A nanobody against a DUF4258 domain protein

The starting design was a nanobody modelled against a DUF4258 domain-containing protein from a Candidatus Melainabacteria bacterium. All structures and binding effects here are computed predictions, not experimental findings.

Target: MDFSSIDFRLHAVQRMYERGITTVDVKEVMKNGKIIEQYLDDKPFPSYLISGFINEKSLHIVVAIDNKTKKAIIITVYEPDPKLWQAGFEKRR

Starting nanobody: QVQLQESGGGLVQAGGSLRLSCTYSGQYRIYTDIGWFRQAPGKERETVATIRHGRGETQYADAVKGRFTISRDNAKDTVYLEMNSLKPEDTAVYYCASSYGAYDDTEYENWGQGTQVTVSS

Predicted starting complex, target first:
Amino acid sequence: MDFSSIDFRLHAVQRMYERGITTVDVKEVMKNGKIIEQYLDDKPFPSYLISGFINEKSLHIVVAIDNKTKKAIIITVYEPDPKLWQAGFEKRR
Amino acid sequence: QVQLQESGGGLVQAGGSLRLSCTYSGQYRIYTDIGWFRQAPGKERETVATIRHGRGETQYADAVKGRFTISRDNAKDTVYLEMNSLKPEDTAVYYCASSYGAYDDTEYENWGQGTQVTVSS
């Protein structure tokens, strides 16, 4: 995944506000997180599910990459539900 | 943005069954949560059932538990609402709606046109 800037969709900003997730948190997980799913045929750009941790809190980021402009577009951010994800939050139950 | 289209509504006798369909399309649709909502004349819109993206954790309003089933087929980009043991109180326009990662019903932003369900005595 290759990007030089991060943009946030309005939906993502609203969810970050509601869930107490900061842009610093998102940037940290984008740097140090792991791609756990990818949809290279997604529209308008290929999309990825990124998993990482901020302290003890697990975060998932749904992001699209505009490969032409190298812009990462944050679609949504959430804490993964342990009922839906195995320990470590990288594999679905 | 995700676009939604409901179908399958109609007139049915009390105790009968219907299956509603909601087809969804558009950008990043794989990561959407989908819900069924309903609104009877003169009443507020209410949540019927929701299904999460991925493995599809479901939630139901108390009034429909045990009678309605929500399910999702990503291969067909469709969410279903199987409605059994229908009552006149279930008469409403039924809407499907979507959001990216909804925490609650106030977070559904994309709505279909609605399909009428009428349950006669």

Numbering is sequential along each chain, not an antibody scheme. In CDR1, Tyr28 lay against the target's Lys43, Pro44, Ala64 and Ile75, making a backbone hydrogen bond with Lys43, while Ile30 and Tyr31 rested on target Tyr39. In CDR2, Arg55 leaned on target Arg92. In CDR3, Tyr100 covered the target's His11, Ile75 and Thr76, and Ser99, Glu107 and Glu109 gathered around its helical Arg15. Each variant was compared with the template, meaning the best design so far.

The way I see it, Gly54 to Pro with Arg55 to Lys was a non-event for predicted binding. Proline added contact with the target's Tyr39 and Arg92, while lysine only grazed Arg92, so the CDR2 changes may have cancelled. The template stayed.

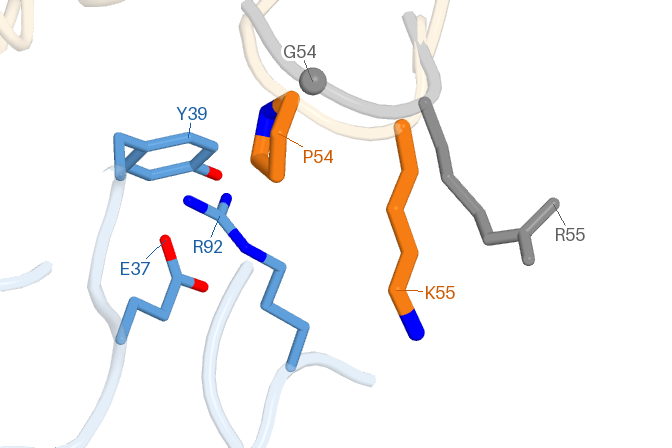
Gly54 to Pro and Arg55 to Lys near target Tyr39 and Arg92, with old side chains gray, new ones orange and target residues blue. Throughout, dashed lines are the polar contacts of just the one model drawn; the discussion ignores those that don't recur across predictions.

Taken together, Ile34 to Val and Glu107 to Asp appeared binding-neutral in the model and were not kept. Position 34 had no lasting target contact either way, and the shorter acid preserved the salt bridges to target Arg15 and Arg19.

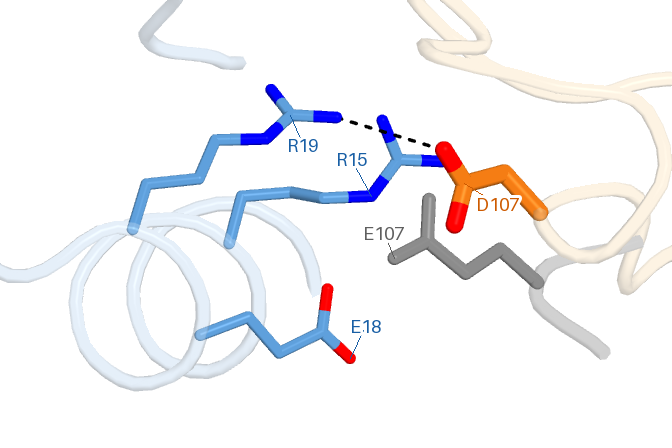
Glu107 to Asp beside target Arg15, Glu18 and Arg19.

Ile30 to Arg with Glu107 to Asp gave a likely better binder, which became the template. Arg30 still lay on target Tyr39 and added salt bridges to the acidic loop residues Asp41 and Asp42. Asp107 held only target Arg19, while binder Tyr31 gained a hydrogen bond to target Ser47. Since Asp107 had been in a neutral pair, I suspect the new CDR1 charge helped.

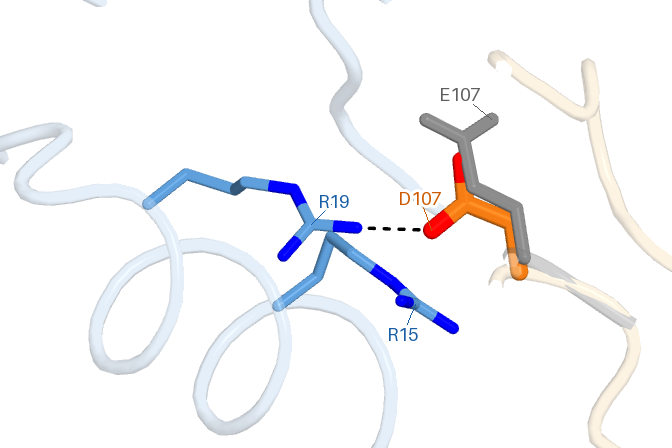
Glu107 to Asp with target Arg15 and Arg19.

The modelled complex suggested that Tyr28 to Asn with Gly101 to Asn loosened binding, so both were dropped. The variant could not be placed reliably. Gly101 had merely brushed target Tyr78, but Tyr28 had spanned a patch including the target's Pro44, Ala64 and Ile75, which a small amide would probably cover poorly.

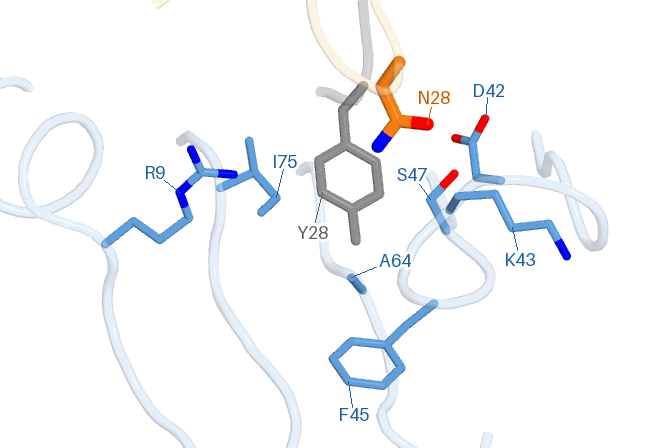
Tyr28 to Asn on the earlier pose, near target Lys43, Ala64 and Ile75.

With Tyr103 to Phe and Asp107 to Ser, the binder was predicted to hold more loosely, and the template stood. Phenylalanine kept the contacts with target Pro80 and Asp81 and added Glu79. Serine gave up the salt bridge to target Arg19, plausibly the larger cost.

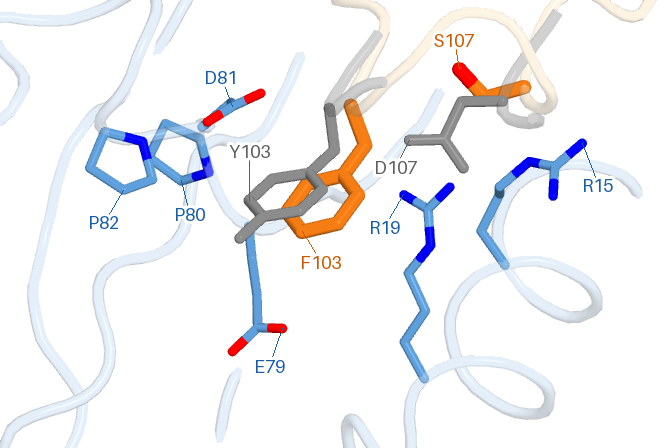
Tyr103 to Phe and Asp107 to Ser near target Arg19, Glu79, Pro80 and Asp81.

I read Asp104 to Pro with Asp107 to Thr as a predicted loss, and neither was kept. No dependable pose emerged. Threonine removed the charge that had paired with target Arg19, and although Asp104 had no stable contact, proline there might have reshaped CDR3.

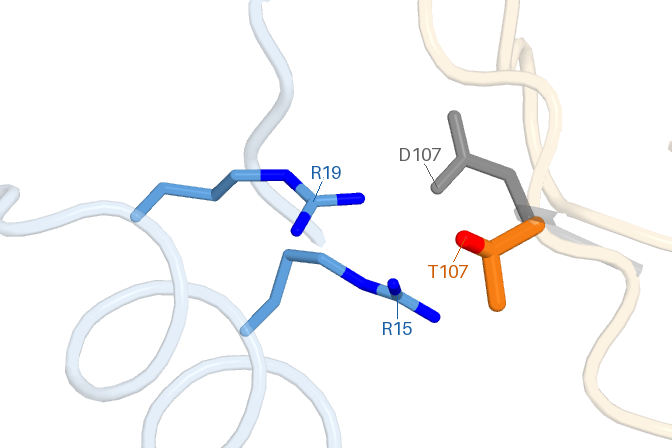
Asp107 to Thr on the earlier pose, beside target Arg15 and Arg19.

Tyr28 to Arg with Arg30 to Ser appeared to disfavor predicted binding strongly and was discarded. The model found no convincing placement. The pair removed both the ring on the target's Ala64 and Ile75 and the salt bridges to its Asp41 and Asp42.

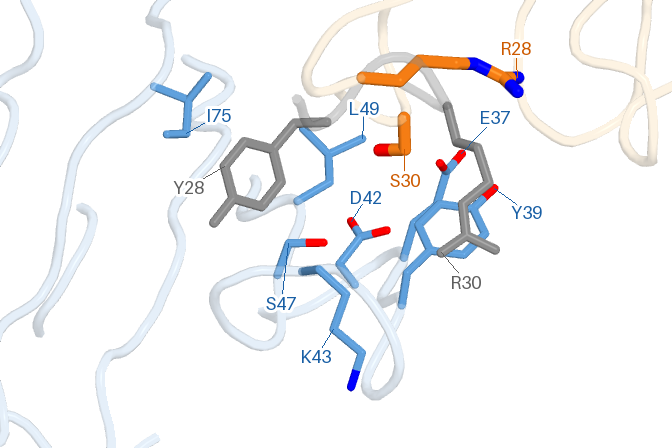
Tyr28 to Arg and Arg30 to Ser on the earlier pose, near target Tyr39, Asp42 and Ile75.

Arg30 to Lys with Arg52 to Trp made a likely poorer binder, leaving the template unchanged. Lysine stayed on target Tyr39 but, despite its charge, lost the salt bridges. Tryptophan lay on target Leu84 as arginine had. Binder Tyr31 also lost its hydrogen bond to target Ser47, and binder His53 traded one with target Arg92 for one with Tyr78.

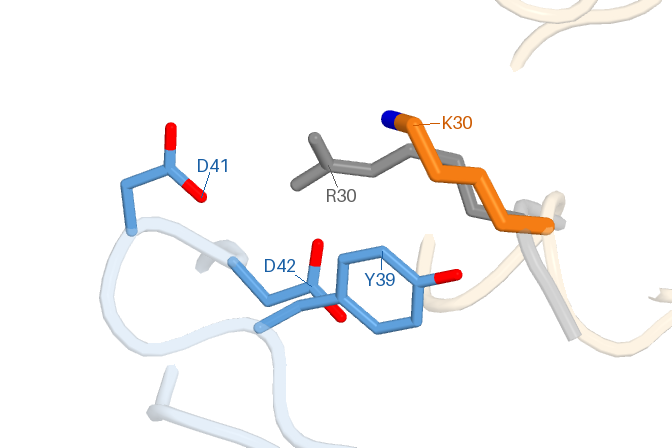
Arg30 to Lys with target Tyr39, Asp41 and Asp42.

The model suggested that Arg29 to Leu with Glu57 to Tyr tightened binding, and this became the template. Leu29 just reached target Asp42, where arginine had made no lasting contact. Tyr57 settled on target Leu84, which glutamate had only skimmed, and a ring should suit leucine better than a charge does. Binder Tyr28 and Tyr100 gained backbone hydrogen bonds to target Lys43 and Thr76, respectively, though binder Arg30 lost its salt bridge to target Asp42.

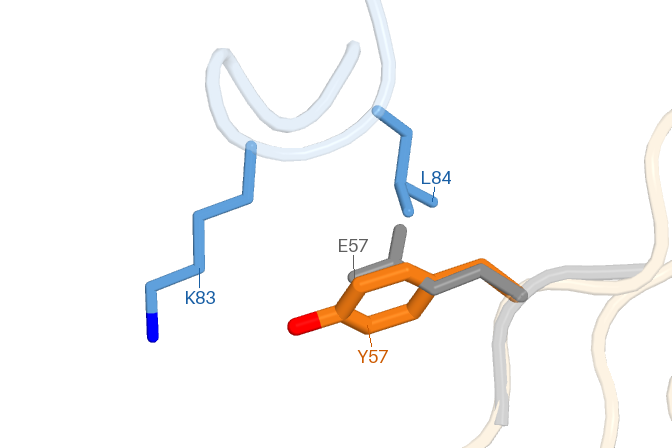
Glu57 to Tyr beside target Lys83 and Leu84.

Given Leu29 to Tyr and Arg55 to Trp, the binder was expected to bind more loosely, so neither stayed. Tyr29 made no regular contact, and Trp55 simply took over the place on target Arg92. Binder Tyr31 slipped off target Leu49, a possible source of the loss.

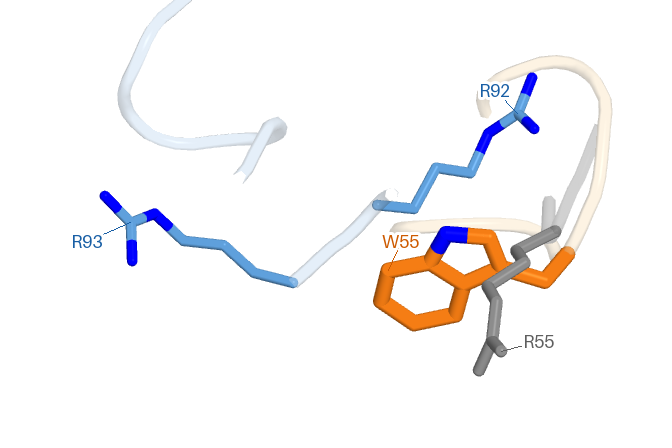
Arg55 to Trp near target Arg92 and Arg93.

To my eye, Arg30 to Leu with Glu109 to Gln left predicted binding about level, and the template stayed. Leucine rested on target Tyr39, all that Arg30 was doing by then. Gln109 lost the hydrogen bond to target His11, and binder Asp107 let go of target Arg15 and Arg19, perhaps offset by binder Tyr103 meeting Arg15.

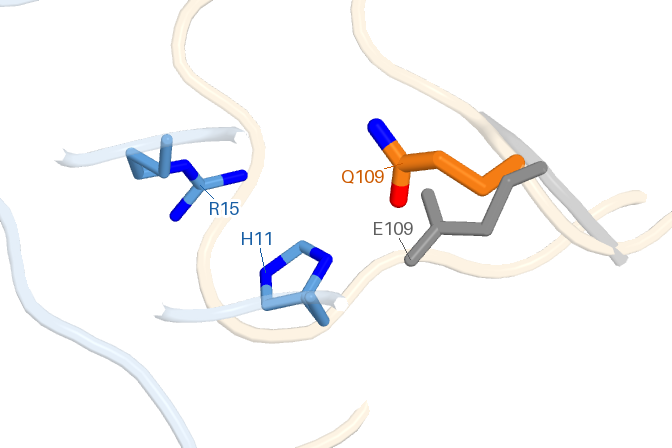
Glu109 to Gln beside target His11 and Arg15.

As a pair, Gly54 to Thr and Arg55 to Pro appeared to disfavor modelled binding and were dropped. Threonine gained contact with target Leu84 and a hydrogen bond to Arg92, which proline also touched. However, binder Arg52 left target Leu84 and binder Tyr100 lost its bond to target Thr76, so the local gains may have cost fit elsewhere.

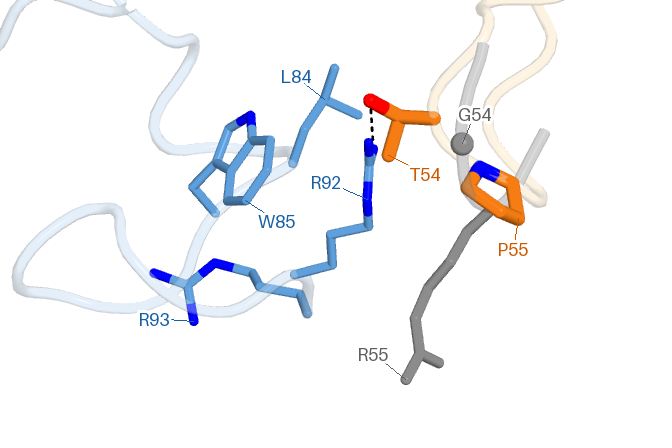
Gly54 to Thr and Arg55 to Pro near target Leu84 and Arg92.

Tyr28 to Met with Gly54 to Thr gave what was likely a far poorer binder, also set aside. It had no trustworthy pose. Thr54 had been compatible with a pose in the previous variant, so I suspect that flexible methionine, though hydrophobic, could not replace the ring on target Pro44, Ala64 and Ile75.

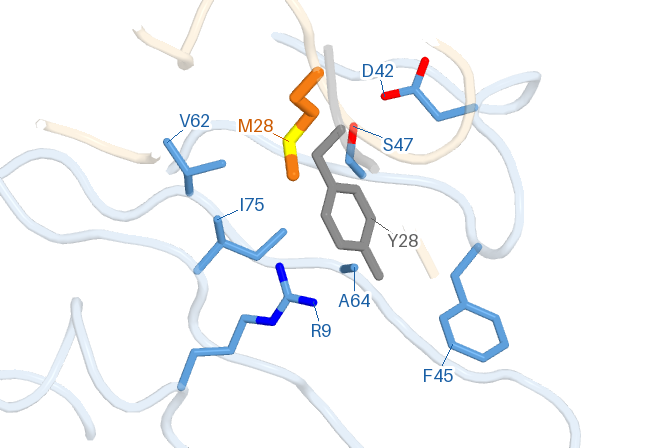
Tyr28 to Met near target Val62, Ala64 and Ile75.

The modelled complex indicated that Ser99 to Val with Tyr100 to Gln loosened binding, and the template stood. Valine had no hydroxyl to bond with target Arg15. Glutamine found a hydrogen bond to target Arg9 but abandoned tyrosine's seat on His11, Ile75 and Thr76, along with its backbone hydrogen bonds.

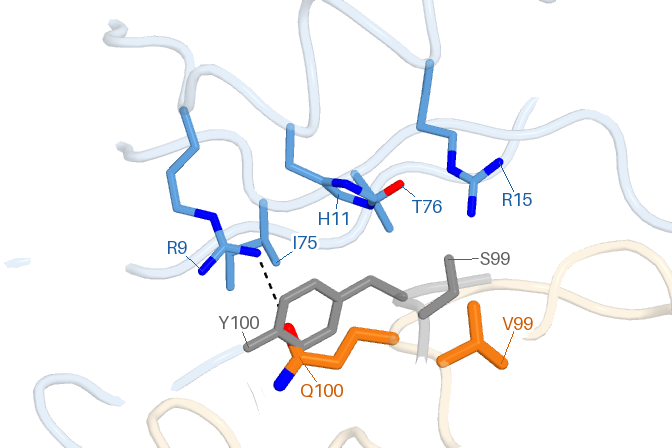
Ser99 to Val and Tyr100 to Gln near target Arg9, His11, Arg15 and Ile75.

Carrying Arg30 to Ile and His53 to Glu, the binder was predicted to bind more weakly and was not retained. Isoleucine stayed on target Tyr39. Glu53 lost the backbone hydrogen bond to target Arg92 and formed no salt bridge despite the opposite charge. Binder Tyr31 gained a bond to target Ser47 but left Leu49.

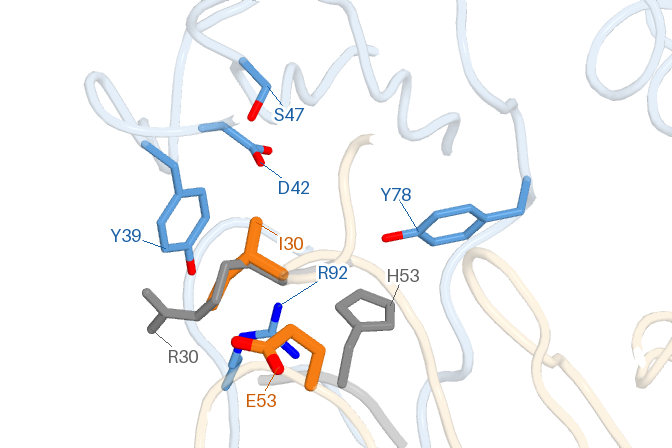
Arg30 to Ile and His53 to Glu with target Tyr39 and Arg92.

As I see it, Tyr28 to Arg with Tyr100 to Leu was a large predicted loss, and both were discarded. The pose became uncertain. Both rings had lain on target Ile75, so removing them together probably stripped the hydrophobic core of the interface.

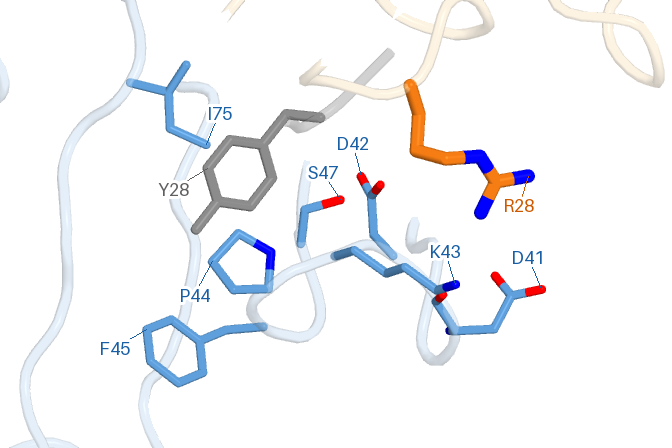
Tyr28 to Arg on the earlier pose, near target Lys43, Pro44 and Ile75.

Together, Arg55 to Asp and Tyr103 to Gly appeared neutral for predicted binding and were not adopted. Asp55 hardly met target Arg92, and Gly103 gave up contact with target Arg19, just grazing Leu84. New hydrogen bonds from binder Leu29 and Tyr31 to target Asp42 and Glu37, respectively, may have compensated.

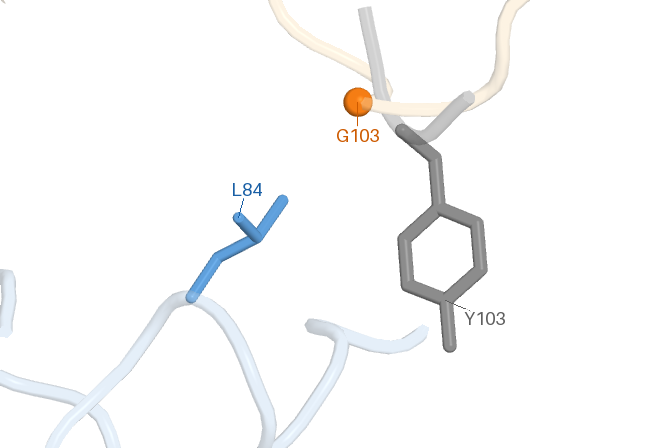
Tyr103 to Gly near target Leu84.

Arg52 to Val with Gly101 to His produced a likely better binder, which became the template. Histidine kept glycine's backbone hydrogen bond to target Arg15 and added a ring against Tyr78. Valine loosened the contact with target Leu84 but removed a positive charge near Arg92. Either could have helped, despite the loss of the bonds from binder Tyr100 to target Thr76 and binder Asp107 to target Arg19.

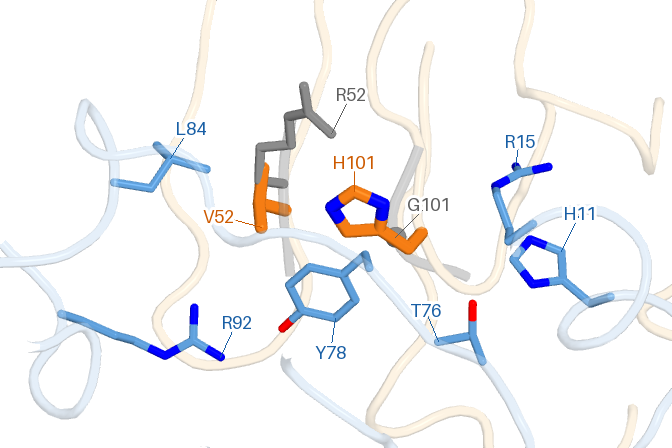
Arg52 to Val and Gly101 to His near target Arg15, Tyr78, Leu84 and Arg92.

That variant was the best overall, predicted to bind far better than the start, with a confidently modelled interface. It carried Leu29, Arg30, Val52, Tyr57, His101 and Asp107.

Final nanobody: QVQLQESGGGLVQAGGSLRLSCTYSGQYLRYTDIGWFRQAPGKERETVATIVHGRGYTQYADAVKGRFTISRDNAKDTVYLEMNSLKPEDTAVYYCASSYHAYDDTDYENWGQGTQVTVSS

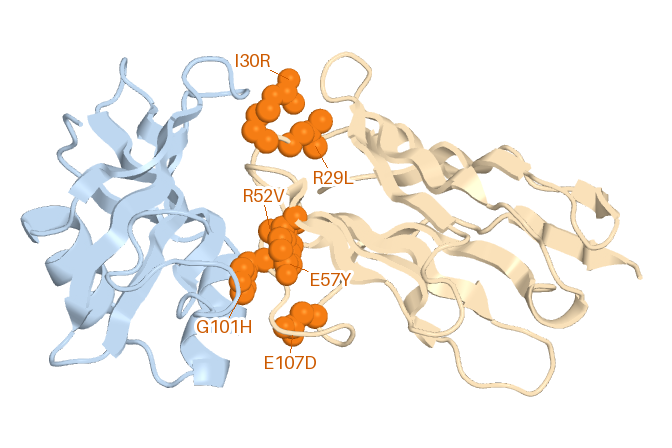
The final complex, with the target pale blue, the binder pale orange and side chains differing from the start as orange spheres.

The predictions favor tyrosines at binder positions 28 and 100 around target Ile75, with Tyr31 on the target's Tyr39, Leu49 and Val62. Every variant lacking Tyr28 lost its pose, although each carried a second mutation. They also favor Ser99 and an acid at 107 facing the target's basic helix, with the acid at 109 apparently less important. Rings at 57 and 101, against target Leu84 and Tyr78, arrived in improved pairs, as did Arg30 by the target's acidic loop, though its salt bridges did not persist. The things to avoid are replacing the central tyrosines, neutralizing position 107, and assuming that extra bulk or an opposite charge near target Arg92 will raise predicted affinity.